The target is a bacterial toxin of the RelE/ParE family, part of a type II toxin-antitoxin system. Its binding site combines a helical face, where hydrophobic side chains lie among charged ones, with neighbouring strands and loops.

Target sequence: MSYFFADAARVEHLEHVAYYEEQRPGLGARYLAAFDVAMAKVCESPERYRVEHAPGIRRFRIPGFPYNILYRLAETEIEVLAVAPHRRRPGYWLGRI

The starting design was an 86-residue minibinder that met this site with two helices and a connecting loop.

Starting sequence: QRRRRRLSRKERRRLRRYEKIARKIRRAIFAIRYLIKEVERERQRGGSPERRRRSRRQFERLFRKYLKEFAELLEEFRELVEEDLQ

Every structure and outcome here was computed, so the verdicts reflect predictions rather than measured affinities. Edits always refer to the binder, and each candidate was built from and compared with the current lead.

## Candidate 1

Our model suggested that E38→L + R51→H + F59→Y greatly hindered recognition of the target. In helix 1, leucine lost E38's salt bridge to target R10. In helix 2, histidine replaced R51's salt bridge to target E77 with a hydrogen bond and no longer touched target F4. Y59 still packed against target R10, making the lost charge pairs the likelier cause.

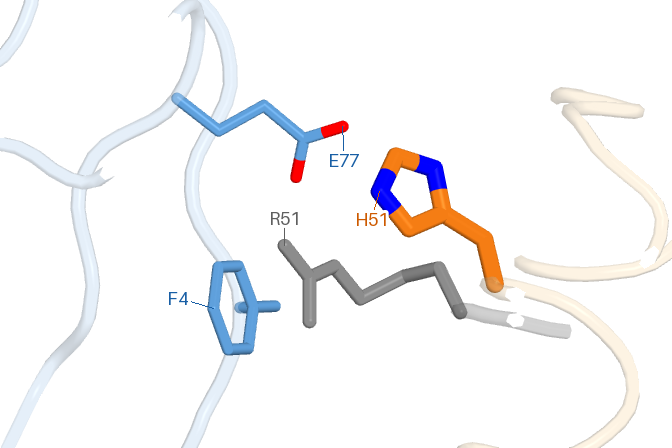
R51→H near target F4 and E77, with the old side chain gray, the new one orange and target residues blue. The close-ups each come from a single predicted structure, whose polar contacts are dashed; the text counts only contacts that most of the models share.

## Candidate 2

For R27→A + F30→L + E42→V, the model expected binding to rise. On helix 1, A27 and L30 kept most of their predecessors' packing. Positions 27 and 42 gave up salt bridges to target E22 and R10, while binder K24 picked up E22 and binder R41 reached target Y3's backbone. No edit could be credited alone, and all three were carried forward.

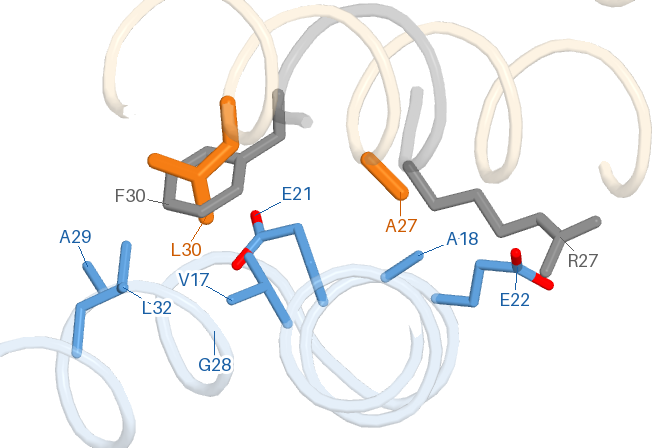
F30→L and R27→A near target V17, A18, E21, E22 and L32.

## Candidate 3

Predicted binding with E38→P + R41→A worsened sharply. The salt bridge to target R10 and the hydrogen bond to target Y3 both disappeared. Proline, which cannot donate a backbone hydrogen bond, may also have distorted helix 1.

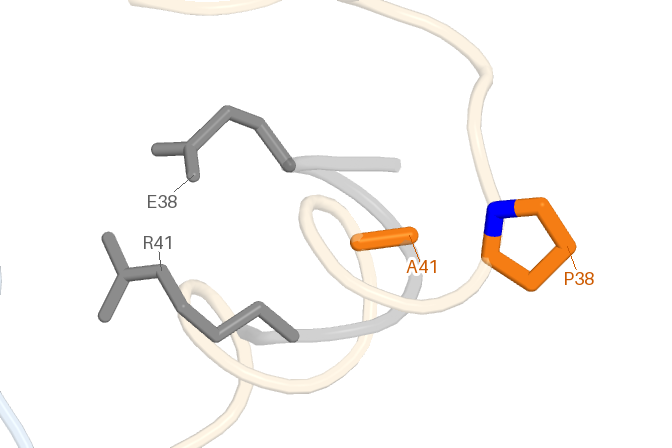
R41→A and E38→P, with the old binder laid onto the new pose.

## Candidate 4

Computed scoring placed A27→G + R45→S about level with the current lead. Glycine only grazed target A18 and E21, where alanine had packed. In the loop, serine brushed target S2 as lightly as arginine had.

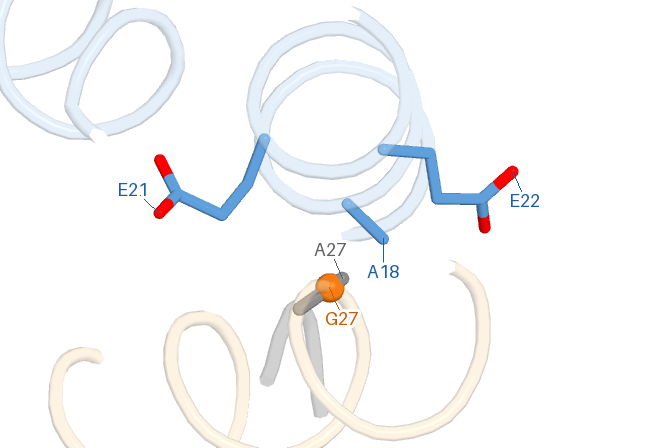
A27→G near target A18, E21 and E22.

## Candidate 5

According to the prediction, R23→G + R51→Q + Q58→S made the binder worse at holding the target. On helix 2, Q58 had hydrogen-bonded to target D7, R10 and the backbone of F5; the shorter serine reached only R10. Neutral Q51 lost the salt bridge to target E77, and G23 lost a hydrogen bond to target E22's backbone.

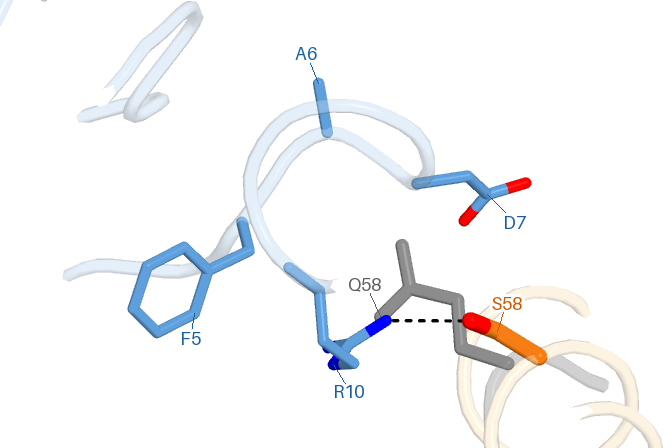
Q58→S near target F5, A6, D7 and R10.

## Candidate 6

Our model suggested that Y34→N + L35→Y + E38→K severely hindered recognition. No reliable pose emerged. In the current lead, Y34 lay against target H13, L14 and L32, and L35 also touched L14. Losing that aromatic cover, or facing target R10 with a positive lysine, could explain the drop.

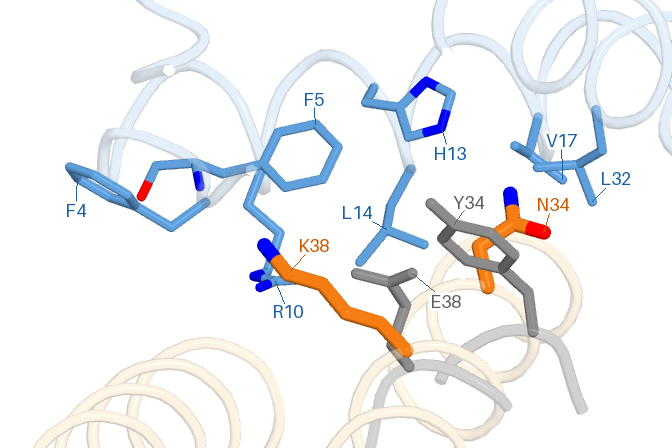
Y34→N and E38→K laid onto the earlier pose, near target R10, H13, L14 and L32.

## Candidate 7

For R23→Q + G47→D, the model expected binding to fall. Glutamine gave up R23's hydrogen bond to the backbone of target E22. In the loop, aspartate brought a negative charge close to target E77, probably causing repulsion.

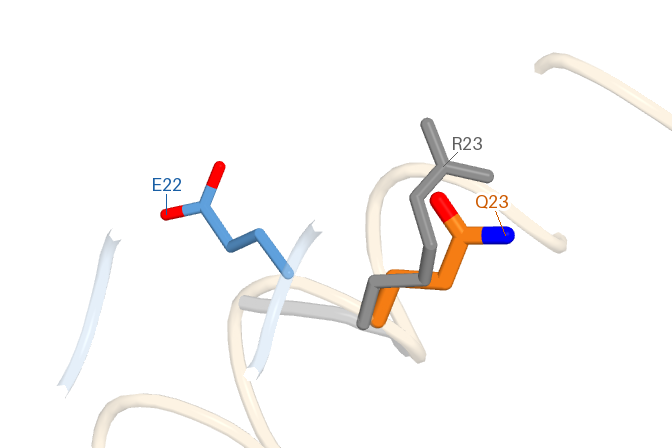
R23→Q beside target E22.

## Candidate 8

Modelled binding with K24→F + L30→M worsened. Phenylalanine still touched target E22 but could not form lysine's salt bridge. L30 had nestled against target V17, E21, G28 and L32, whereas methionine kept only E21, suggesting that this patch needs a particular shape as well as hydrophobicity.

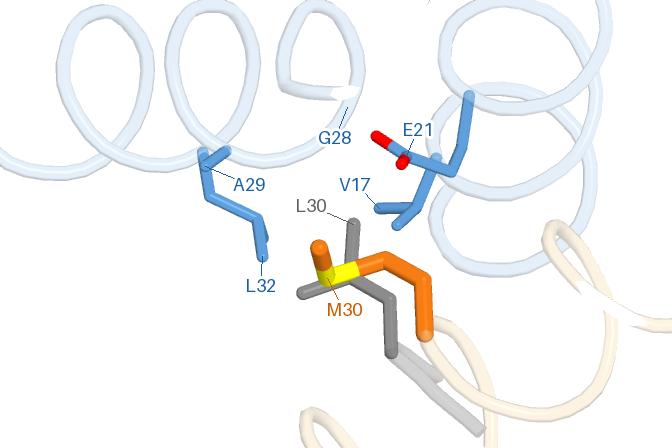
L30→M near target V17, E21, G28, A29 and L32.

## Candidate 9

Computed scoring put R41→F + Q58→K far below the current lead, and the binder could not be placed with confidence. Phenylalanine cannot supply R41's hydrogen bond to target Y3. Lysine's side chain, unlike glutamine's, cannot accept a hydrogen bond from target R10 and may have repelled it.

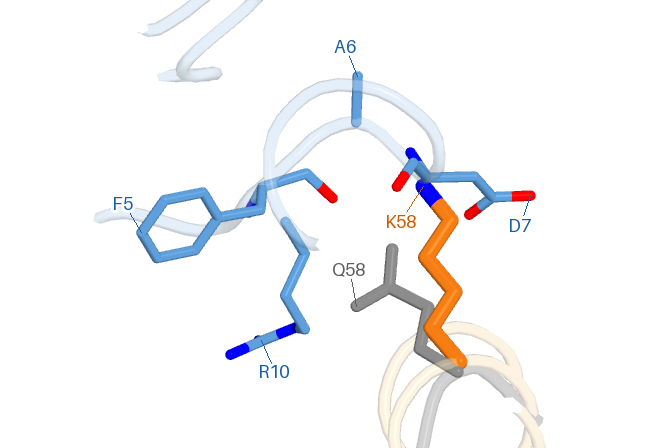
Q58→K laid onto the earlier pose, near target F5, D7 and R10.

## Candidate 10

According to the prediction, F59→I + K65→R made the binder better at holding the target. On helix 2, arginine formed a salt bridge with target E15 where lysine had no lasting contact, while isoleucine eased away from target R10. Binder Y34 switched its hydrogen bond from target H13 to R10, and binder R51 gained one to target A74's backbone. Any of these shifts may have helped, and both edits were kept.

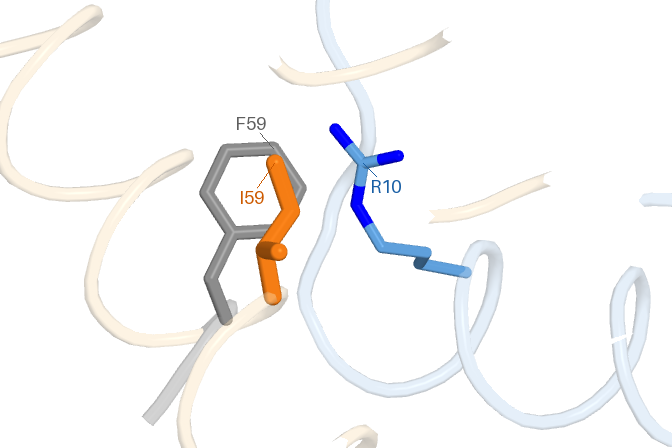
F59→I beside target R10.

## Candidate 11

Our model suggested that R45→E + R65→I strongly hindered recognition. The binder adopted a different pose, with I65 against target F5 and R10 and E45 lacking a stable partner. Losing the bridge to target E15 or making the loop more acidic may have prompted the move.

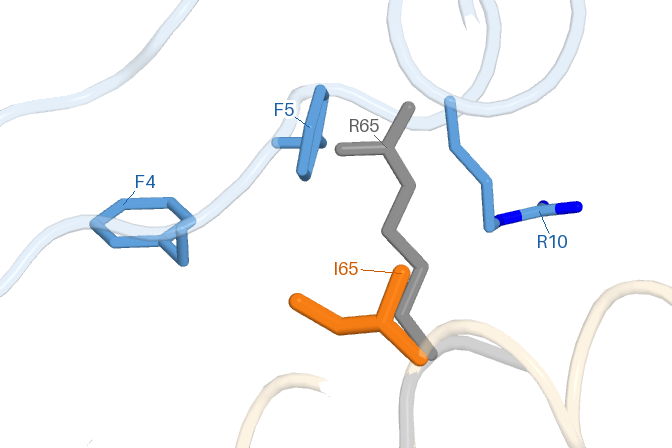
R65→I near target F4, F5 and R10, with the old binder laid onto the new pose.

## Candidate 12

For R23→D + R26→D, the model expected binding to drop. R26 had held target E21 through a salt bridge and a backbone hydrogen bond while resting on target P25. Aspartate kept none of this, and D23 only skimmed target E22. Negative charges probably suit this acidic end of the site poorly.

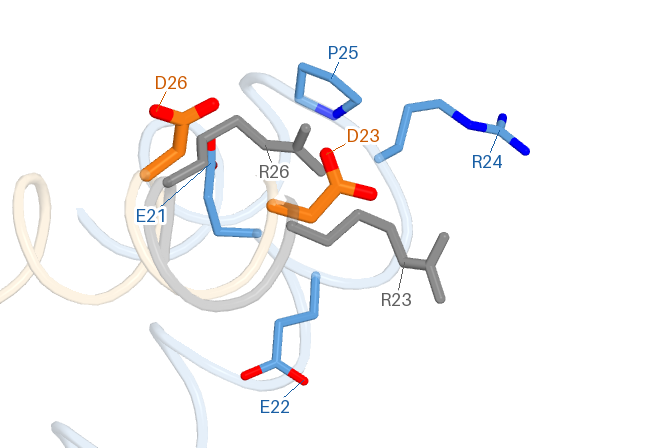
R26→D and R23→D near target E21, E22, R24 and P25.

## Candidate 13

Predicted binding with L30→R + R54→Y + Q58→W worsened greatly. With no trustworthy pose, the cause remained uncertain. The edits put a charge at a largely hydrophobic patch, removed helix 2's salt bridges from R54 to target D7 and E79, and replaced Q58's hydrogen-bonding amide with bulky rings.

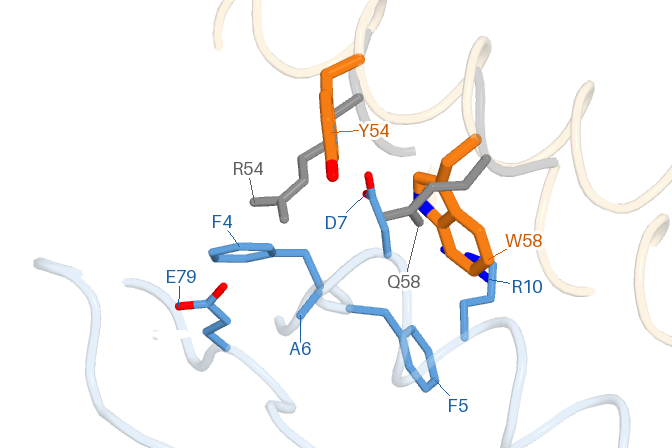
Q58→W and R54→Y laid onto the earlier pose, near target F5, D7, R10 and E79.

## Candidate 14

Computed scoring left L35→K + R51→T + R54→K far below the current lead, without a dependable pose. K35 introduced a charge where leucine had met target L14, and threonine was probably too short to replace R51 at target F4, A74 and E77. K54 preserved its predecessor's charge, but its own effect could not be separated.

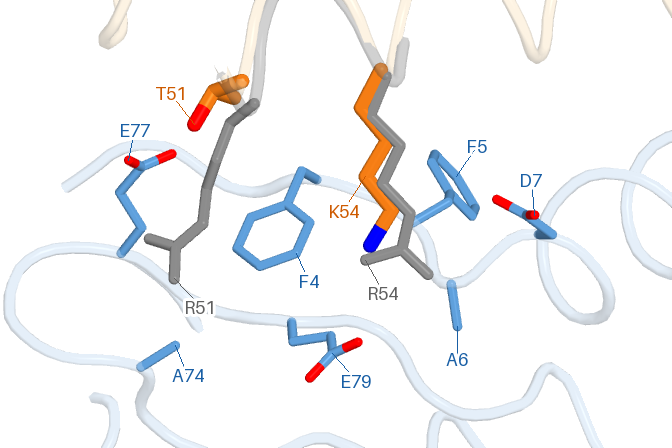
R51→T and R54→K laid onto the earlier pose, near target F4, D7, A74, E77 and E79.

## Candidate 15

According to the prediction, R23→Y + K24→R + L30→V weakened the binder's hold. Positions 23 and 24 were left with only glancing contact to target E22. Valine, shorter than leucine, kept target E21 but lost V17, G28, A29 and L32, apparently underfilling the patch.

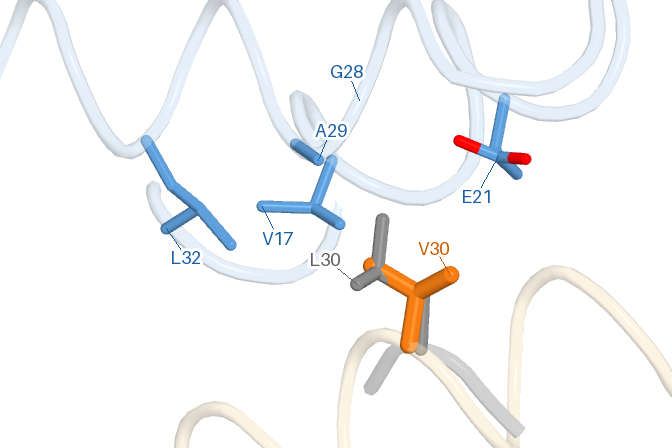
L30→V near target V17, E21, G28, A29 and L32.

## Candidate 16

Our model suggested that R26→Y + Y34→Q greatly hindered recognition. Y26 touched target E21 without arginine's salt bridge or hydrogen bond. Q34 still met target L14 and L32 but lost the packing with H13 and the hydrogen bond to R10. Helix 1 seemed to have loosened in both places.

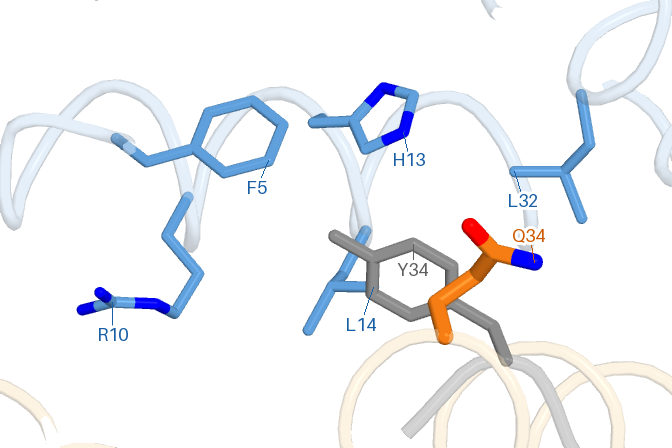
Y34→Q near target F5, R10, H13, L14 and L32.

## Candidate 17

For R23→G + R45→S, the model expected binding to rise. Next to the new serine, the backbone of binder G46 hydrogen-bonded to target S2, and binder I59 settled against target R10. However, G23 scarcely met target E22, and salt bridges to target E22 and E15 disappeared, so the contacts did not fully explain the gain. Both edits were carried forward, though neither had been tested alone.

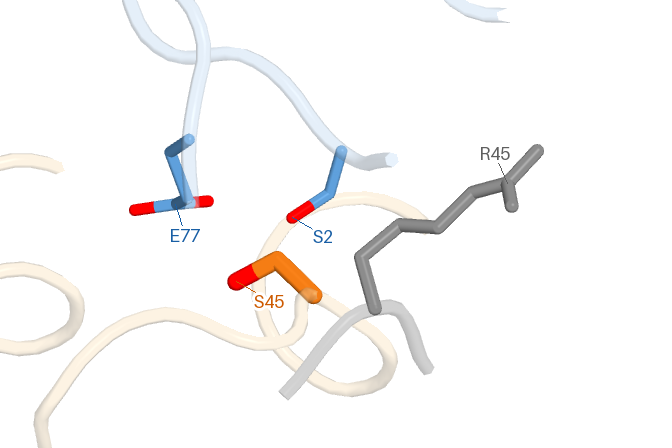
R45→S near target S2 and E77.

## Candidate 18

Modelled binding with A27→R + L62→M worsened. Arginine added packing with target E22 but no salt bridge, and position 62 on helix 2 traded target R10 for V11 and L14. Binder G46 lost its bond to target S2, and binder K24 and R26 lost some packing, perhaps because the longer side chains shifted the fit.

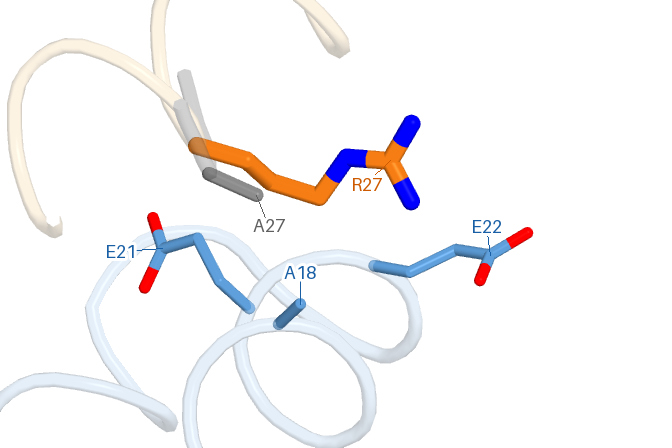
A27→R near target A18, E21 and E22.

## The final design

Candidate 17 was the best overall, with predicted binding far better than the starting design's. It carried R23→G + R27→A + F30→L + E42→V + R45→S + F59→I + K65→R, and its interface was modelled with confidence.

Final sequence: QRRRRRLSRKERRRLRRYEKIAGKIRAAILAIRYLIKEVERVRQSGGSPERRRRSRRQIERLFRRYLKEFAELLEEFRELVEEDLQ

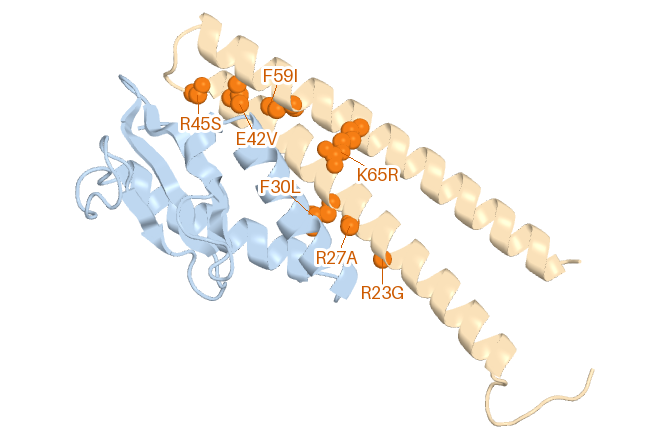
The final complex, with the target pale blue, the binder pale orange and side chains that differ from the start as orange spheres.

## What this target wants

Because edits came in groups, each position's preference is an inference. On binder helix 1, the predictions favor leucine at 30 to fill the patch around target V17, G28 and L32, tyrosine at 34 to cover target H13 and L14 while bonding to R10, and leucine at 35 against target L14. Complementary charges flank this core, with arginine at 26 for target E21 and glutamate at 38 for target R10. Arginine at 41 adds hydrogen bonding to target Y3.

On helix 2, they favor arginine at 51 to reach target F4 and E77, and glutamine at 58, whose amide can both donate and accept hydrogen bonds among target F5, D7 and R10. Small side chains suffice at binder positions 23, 27 and 45, and arginine appears preferable to isoleucine at 65.

The predictions argue against acidic residues near target E21, E22 or E77, lysine at binder 38 or 58, charges at binder 30 or 35, and proline within helix 1. They favor preserving the core's fit and its flanking polar anchors over simply collecting salt bridges.